Designing an antibody Fv against a GIY-YIG domain-containing protein

The chemical problem at this site on a GIY-YIG domain-containing protein is its mix of charges. Lysine and arginine sit close to glutamates, alongside a loop of small polar residues and a few hydrophobic side chains. An antibody has to pair with these charges while limiting repulsion from their neighbours, and replace the hydrogen bonds to water that it takes away.

Target sequence: MFYLYILQSESTGRFYVGHTEDLENRLLEHNRGESKSTRNRGPWRPVYSETFQNRADAQRREYEIKSKKSSESIKRIIRHQHKS

Starting Fv: VH: EVQLVESGGGLVQPGGSLRLSCAASGFTLNNNAFNWVRQAPGKGLEWVGEIIIDDGTATTHYAESVKGRFTISRDDSKNSLYLQMNSLKTEDTAVYYCARSVIIYGPGDSYTLGMDPWGQGTTVTVSS VL: DIVMTQTPLSLSVTPGQPASISCKSSQSLVHSNGKTLLNWVLQKPGQSPQRLIYELSRRSSGVPDRFSGSGSGTDFTLKISRVEAEDVGVYYCMQNYNLPTFGQGTKLEIK

The two are predicted to dock like this:
Amino acid sequence: MFYLYILQSESTGRFYVGHTEDLENRLLEHNRGESKSTRNRGPWRPVYSETFQNRADAQRREYEIKSKKSSESIKRIIRHQHKS
Amino acid sequence: EVQLVESGGGLVQPGGSLRLSCAASGFTLNNNAFNWVRQAPGKGLEWVGEIIIDDGTATTHYAESVKGRFTISRDDSKNSLYLQMNSLKTEDTAVYYCARSVIIYGPGDSYTLGMDPWGQGTTVTVSS
Amino acid sequence: DIVMTQTPLSLSVTPGQPASISCKSSQSLVHSNGKTLLNWVLQKPGQSPQRLIYELSRRSSGVPDRFSGSGSGTDFTLKISRVEAEDVGVYYCMQNYNLPTFGQGTKLEIK
């Protein structure tokens, strides 16, 4: 299984969007400083995820979310999971 | 490194006014709540008010003891918060801290984390 | 406003011994997502306050594991398993369930 995920920084409040096939391990990598984009801005907290059968669909969803370029759009995605 | 630095404290007479500043660095204001907390000499911590910043919306709340006299505002271009204090009383004498609470947006309803970081504080003395 | 009541208000501890501080809230601090919005703040002599524990039991970065927080929805405890000289200061419980309020503080001293 593959995942689209959204993290939130406990130190800045900013969001990070990614995809992975191992969500638990990926979160550990972020919090250990093993990713340049999230290094030194932790702790990171998972706030949203979606599951996919293949990597391409997870990557497409990541691109779609990143292209919105607004915190408000990301917050709407997060809140929609709560209602569903 | 995330940091808050207060400034603008000083000596002022009862009935006077003073404006405190809180400069944030290492993060931008959005997705955060900012608190003013004061500590009178030899006393504990007292929450004064907050400004909650969410995508250009700013919502303020105040402790009853300061409502109508104190106003919290922000300047995004300077990445800073302000506490405007009017009609000052001797009981407003304190060290004033600013402190940030991150807003967590999920899962569930949003909520804030406990205050982190805190600034170093700025001293306000209200005396004749 | 939610009233936070701390006991004791002062505590004198021999180095290496445990310490325990109690805090009670006038209402439940459990958020709808199940998190308990109770924090512990330490103010060392001559310093600004610092977050010690948040969400009931999570330690802030750099806080030693000899500090632990626990509790129910209204009754909370901060424990220090072995007090060290650097632990002196005033400990506050604080809630951010709604408009933040603090306990009276507990002064910890080494005897």

Nothing here is measured: the structures and the effects on binding all come from a predictive model. HC and LC mark the antibody's heavy and light chains, numbered sequentially along each chain shown.

In the starting complex, HC Asp54 and Asp55 form salt bridges with target Lys75, while HC CDR3 touches target Gln8, Glu10, Ser11, Phe15, Arg45 and Lys75. LC Glu55 pairs with target Arg45, and LC Arg58 with target Glu10. Each mutant is made from the best design so far, and its mutations carry forward only where stated.

Mutant 1. From what the model says, HC Ile104 to Thr likely diminishes binding sharply. This CDR3 isoleucine rests against target Arg45, and with threonine no reliable complex emerges. The smaller, more polar side chain may cover the arginine's aliphatic stem poorly.

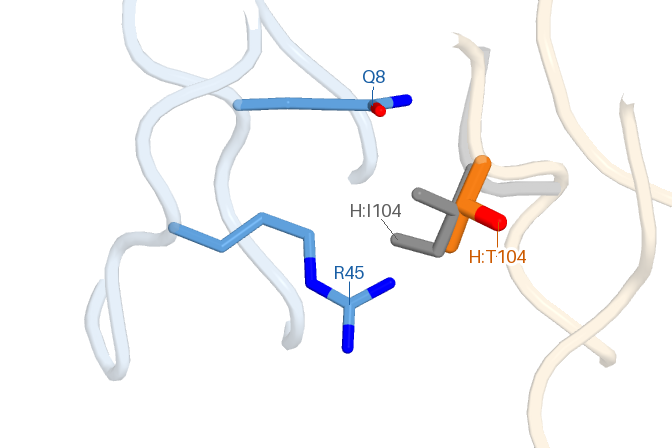
HC Ile104 to Thr beside target Gln8 and Arg45, with the old side chain gray, the new one orange and target residues blue. In every panel, a dashed line is a polar contact in that particular model; a bond that most other predictions lack is treated as absent in the text.

Mutant 2. In the model, HC Tyr105 to Leu with HC Leu113 to Ser renders the binder far less sticky. The tyrosine lies against target Phe15 and Lys75 and hydrogen bonds to that lysine, while HC Leu113 leans on target Glu10. The mutant cannot be placed with confidence. Both CDR3 mutations remove bulk, and either could be responsible.

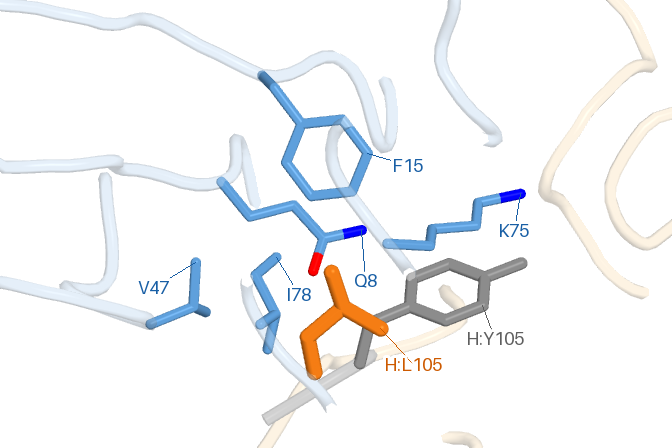
HC Tyr105 to Leu, overlaid on the earlier design's pose, with target Gln8, Phe15, Val47, Lys75 and Ile78.

Mutant 3. Against the best design so far, HC Asn30 to Asp with HC Asp109 to Asn wins on predicted affinity. In CDR1, HC Asn30 only grazes the target, whereas aspartate forms a salt bridge with target Lys75 and a hydrogen bond to target Ser71, which loses its bond to HC Asn31. HC position 109 goes from brushing target His82 to no stable contact. The new charge pair is a plausible cause, but neither mutation is tested alone. Both carry forward.

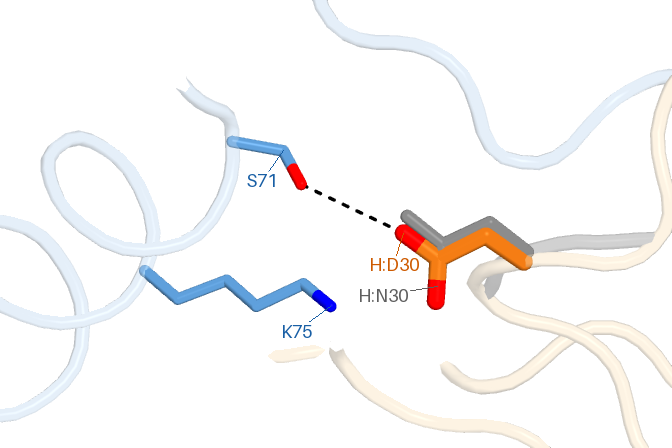
HC Asn30 to Asp with target Ser71 and Lys75.

Mutant 4. With HC Asp55 to Glu, predicted recognition of the target is far poorer. The CDR2 aspartate fits against target Glu72 and Lys75, forming a salt bridge with the latter. Glutamate loses those contacts yet stays near the negative charge of Glu72. One extra methylene apparently forfeits the attraction and keeps the repulsion.

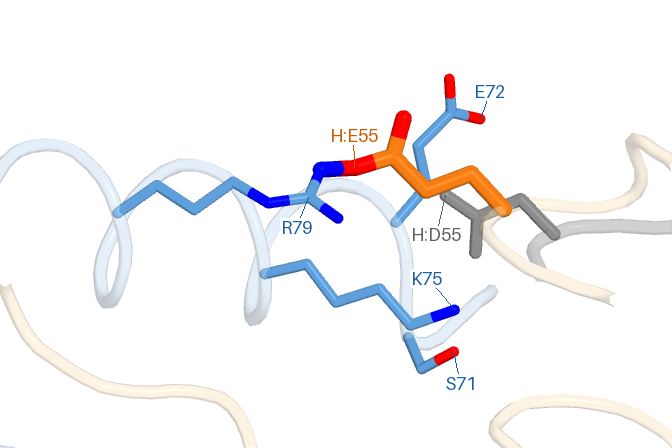
HC Asp55 to Glu with target Ser71, Glu72, Lys75 and Arg79.

Mutant 5. HC Gly26 to His, modelled in complex with the target, seemingly gives a stronger binder. Both residues hydrogen bond to target Arg41 through their backbone, so the contacts at this CDR1 position do not explain the gain. The histidine is kept.

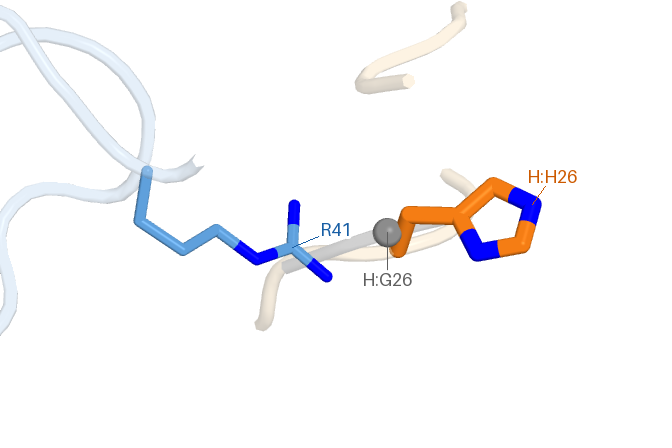
HC Gly26 to His with target Arg41.

Mutant 6. Going by the model, LC Ser60 to Ala likely has little effect on binding. Neither side chain holds a contact with the target from this CDR2 position, so the hydroxyl seems dispensable. The serine stays.

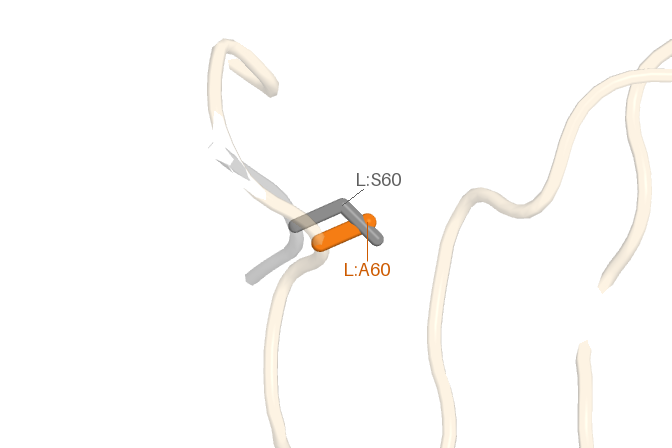
LC Ser60 to Ala, with no target residue near enough to draw.

Mutant 7. As computed, HC Ile104 to Gln with LC Arg58 to His leaves the antibody much less sticky. The isoleucine that covers target Arg45 and the CDR2 arginine that pairs with target Glu10 both go, and no dependable binding mode remains. This fits mutant 1 in suggesting that HC position 104 needs a nonpolar residue, though the LC mutation may also contribute.

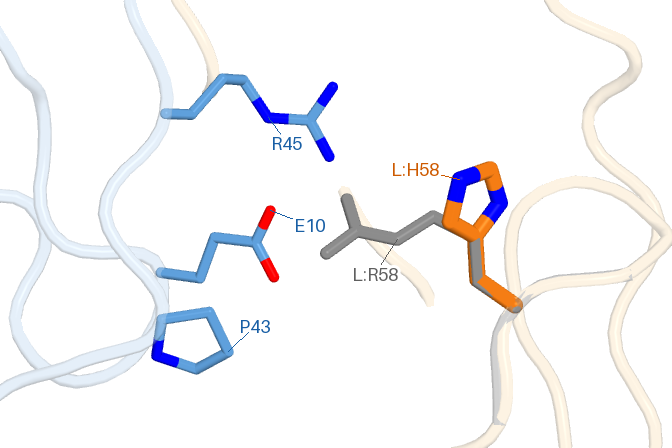
LC Arg58 to His, overlaid on the earlier design's pose, with target Glu10, Pro43 and Arg45.

Mutant 8. Against the best design so far, HC Val102 to Met loses heavily on predicted affinity. The CDR3 valine touches target Glu10, while methionine spreads along the loop from Glu10 to Gly13. HC Asn31 gains contact with target Lys75, and HC Asp55 a salt bridge to target Arg79. However, HC Phe27 leaves target Thr12, HC Asp30 loses its salt bridge, and HC Asn31 its hydrogen bond to the target Gly13 backbone. The longer side chain seems to make its contacts by displacing CDR1.

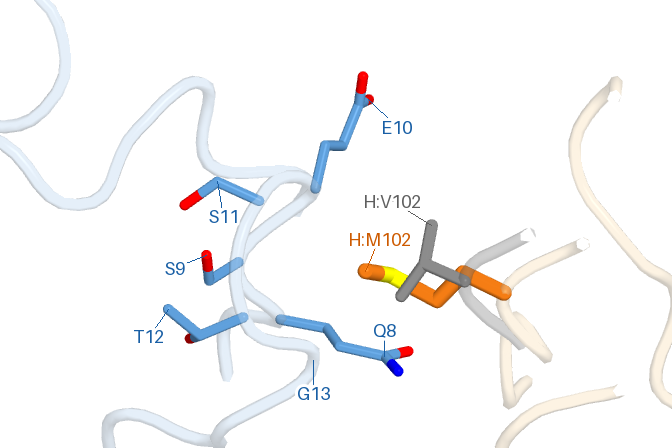
HC Val102 to Met with target Gln8, Ser9, Glu10, Ser11, Thr12 and Gly13.

Mutant 9. With HC Gly108 to Tyr, modelled recognition is much poorer. The glycine only skims target His82, and the mutant's placement is uncertain. There may be no room for a ring, or CDR3 may need glycine's backbone freedom.

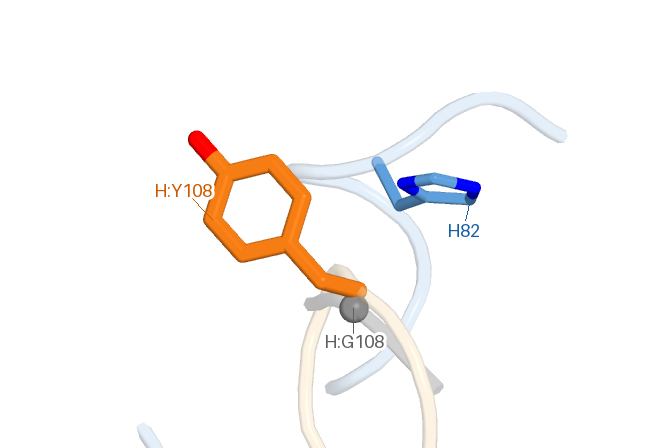
HC Gly108 to Tyr, overlaid on the earlier design's pose, with target His82.

Mutant 10. HC Asn32 to His with HC Asp54 to Asn, modelled with the target, seemingly makes a far weaker binder. Beforehand, HC Asn32 hydrogen bonds to the target Thr12 backbone and HC Asp54 bridges target Lys75 and Arg79. Afterward there is no trustworthy complex. The bulkier ring, the missing charge or both could be at fault.

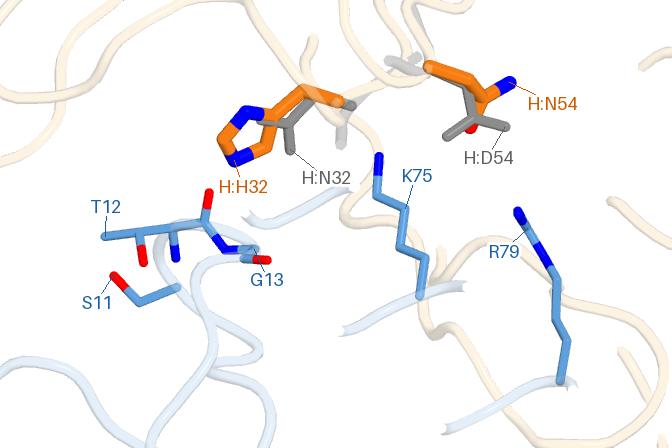
HC Asp54 to Asn and HC Asn32 to His, overlaid on the earlier design's pose, with target Ser11, Thr12, Gly13, Lys75 and Arg79.

Mutant 11. The model says HC Asp55 to Gln likely weakens binding greatly. A neutral amide cannot form the salt bridge to target Lys75, and no convincing pose is found. Read with mutant 4, this suggests that the position suits a short acid.

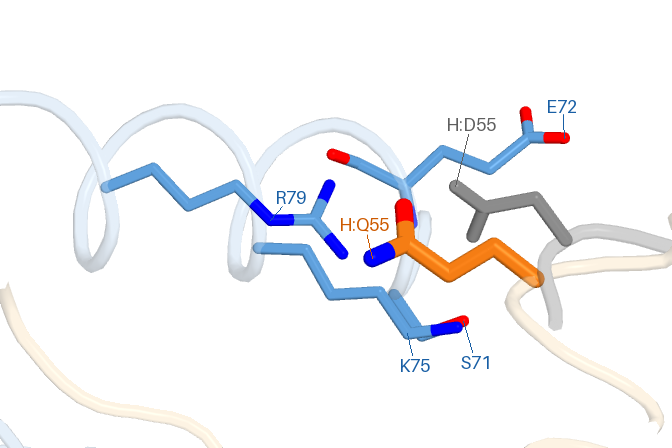
HC Asp55 to Gln, overlaid on the earlier design's pose, with target Ser71, Glu72, Lys75 and Arg79.

Mutant 12. In the prediction, LC Asn33 to Phe renders the binder stickier. This CDR1 position makes no lasting target contact before or after, but HC Gly108 gains a backbone-to-backbone hydrogen bond with target Arg79. The ring may help indirectly by settling HC CDR3. It carries forward.

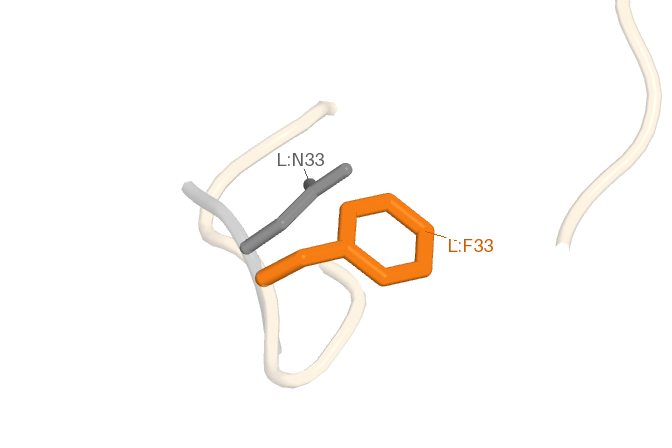
LC Asn33 to Phe, with no target residue near enough to draw.

Mutant 13. Against the best design so far, HC Asn31 to Asp loses by a wide margin on computed affinity. Asparagine sits on target Gly13 and hydrogen bonds to its backbone and to target Lys75. Aspartate trades this for packing and a salt bridge with Lys75, while HC Asp30 loses its own bridge and HC Phe27 and Asn32 let go of target Thr12. The adjacent acids may compete for one lysine, and aspartate lacks the amide's hydrogen bond donor.

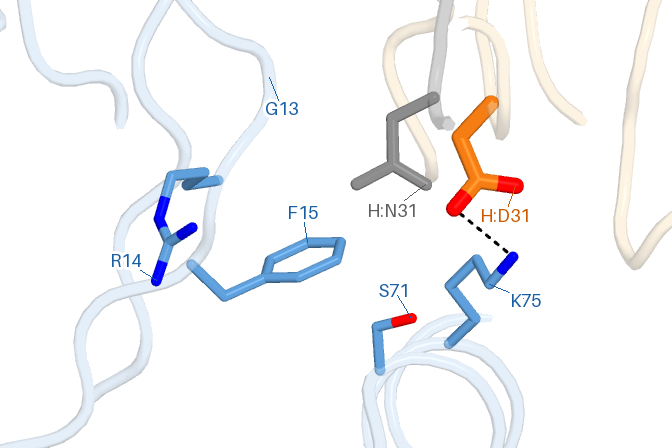
HC Asn31 to Asp with target Gly13, Arg14, Phe15, Ser71 and Lys75.

Mutant 14. With LC Lys35 to Arg, predicted recognition is about equal to that of the best design so far. Either CDR1 residue puts a positive charge near target Arg45, so any repulsion presumably persists. HC Asp30 picks up a hydrogen bond to target Ser71 without evident benefit, and the lysine stays.

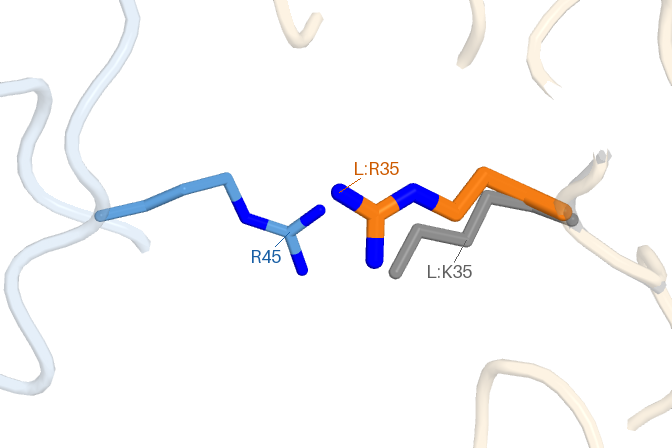
LC Lys35 to Arg with target Arg45.

Mutant 15. HC Asp55 to Trp with LC Lys35 to Trp, modelled in the complex, seemingly binds far more weakly. LC Trp35 removes the like charge beside target Arg45 but hardly reaches that residue. HC Trp55 lies against target Phe15, Ile74 and Lys75 with no salt bridge, while HC Asp30 loses its bridge and HC Asn31 its hold on target Gly13. Added packing apparently fails to replace the polar network, though the two mutations' effects cannot be separated.

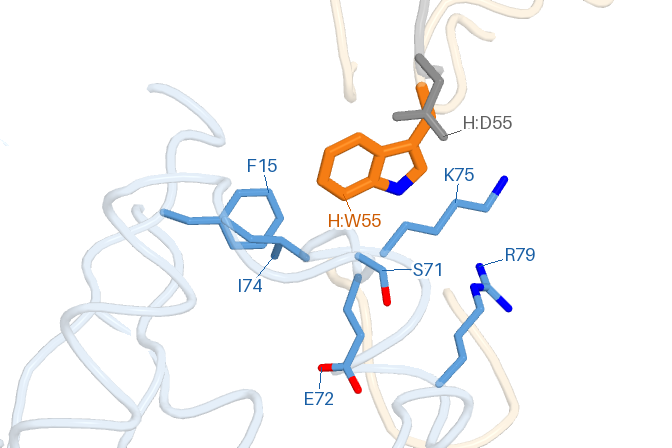
HC Asp55 to Trp with target Phe15, Ser71, Glu72, Ile74, Lys75 and Arg79.

Mutant 16. According to the model, HC Asn32 to Gln likely diminishes binding. The hydrogen bond to the target Thr12 backbone gives way to a glancing touch, and HC Phe27, Asn31 and Val102 lose their packing against target Thr12, Gly13 and Glu10, respectively. The amide is unchanged, so its longer reach is the probable problem.

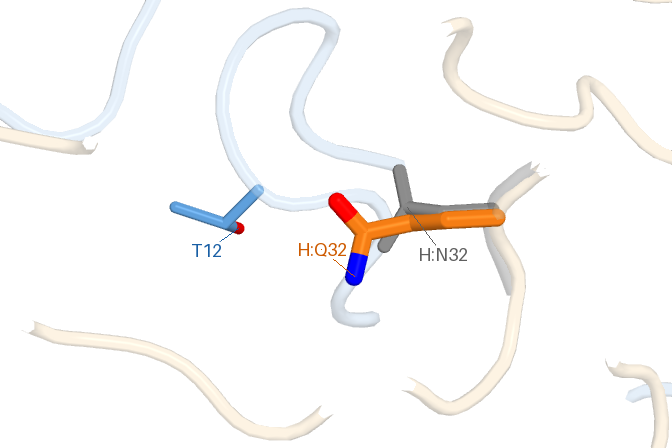
HC Asn32 to Gln with target Thr12.

The best design overall is mutant 12, which carries HC Gly26 to His, HC Asn30 to Asp, HC Asp109 to Asn and LC Asn33 to Phe. It is predicted to bind far better than the start, with a confidently modelled interface.

Final Fv: VH: EVQLVESGGGLVQPGGSLRLSCAASHFTLDNNAFNWVRQAPGKGLEWVGEIIIDDGTATTHYAESVKGRFTISRDDSKNSLYLQMNSLKTEDTAVYYCARSVIIYGPGNSYTLGMDPWGQGTTVTVSS VL: DIVMTQTPLSLSVTPGQPASISCKSSQSLVHSFGKTLLNWVLQKPGQSPQRLIYELSRRSSGVPDRFSGSGSGTDFTLKISRVEAEDVGVYYCMQNYNLPTFGQGTKLEIK

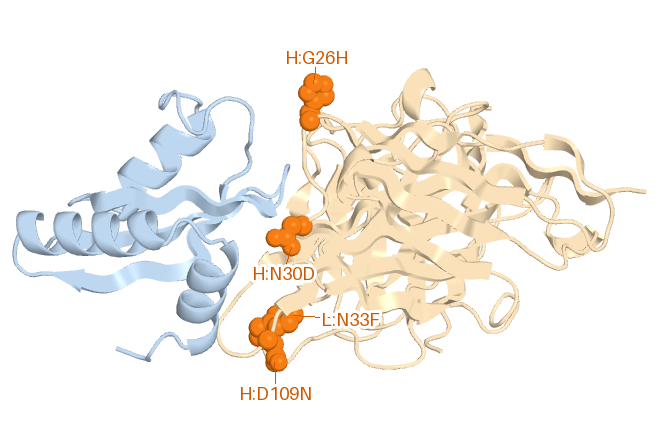
The whole final complex, with the target pale blue, the binder pale orange and side chains that differ from the start as orange spheres.

So what does this target want? The predictions favor short acids at HC 30, 54 and 55 around target Lys75, with HC Asp54 also reaching target Arg79, and asparagines at HC 31 and 32 to bond with the target backbone at Gly13 and Thr12. In HC CDR3 they favor compact Val102 on target Glu10, nonpolar Ile104 on target Arg45, glycine at 108 and probably aromatic Tyr105 against target Phe15 and Lys75. LC Glu55 and Arg58 supply countercharges for target Arg45 and Glu10, while HC His26 and LC Phe33 help without evident side-chain contacts to the target.

The predictions argue against lengthening side chains that already fit, making HC 104 polar, or adding another acid at HC 31. Be wary, too, of any new contact that comes at the expense of HC CDR1's grip on the target loop.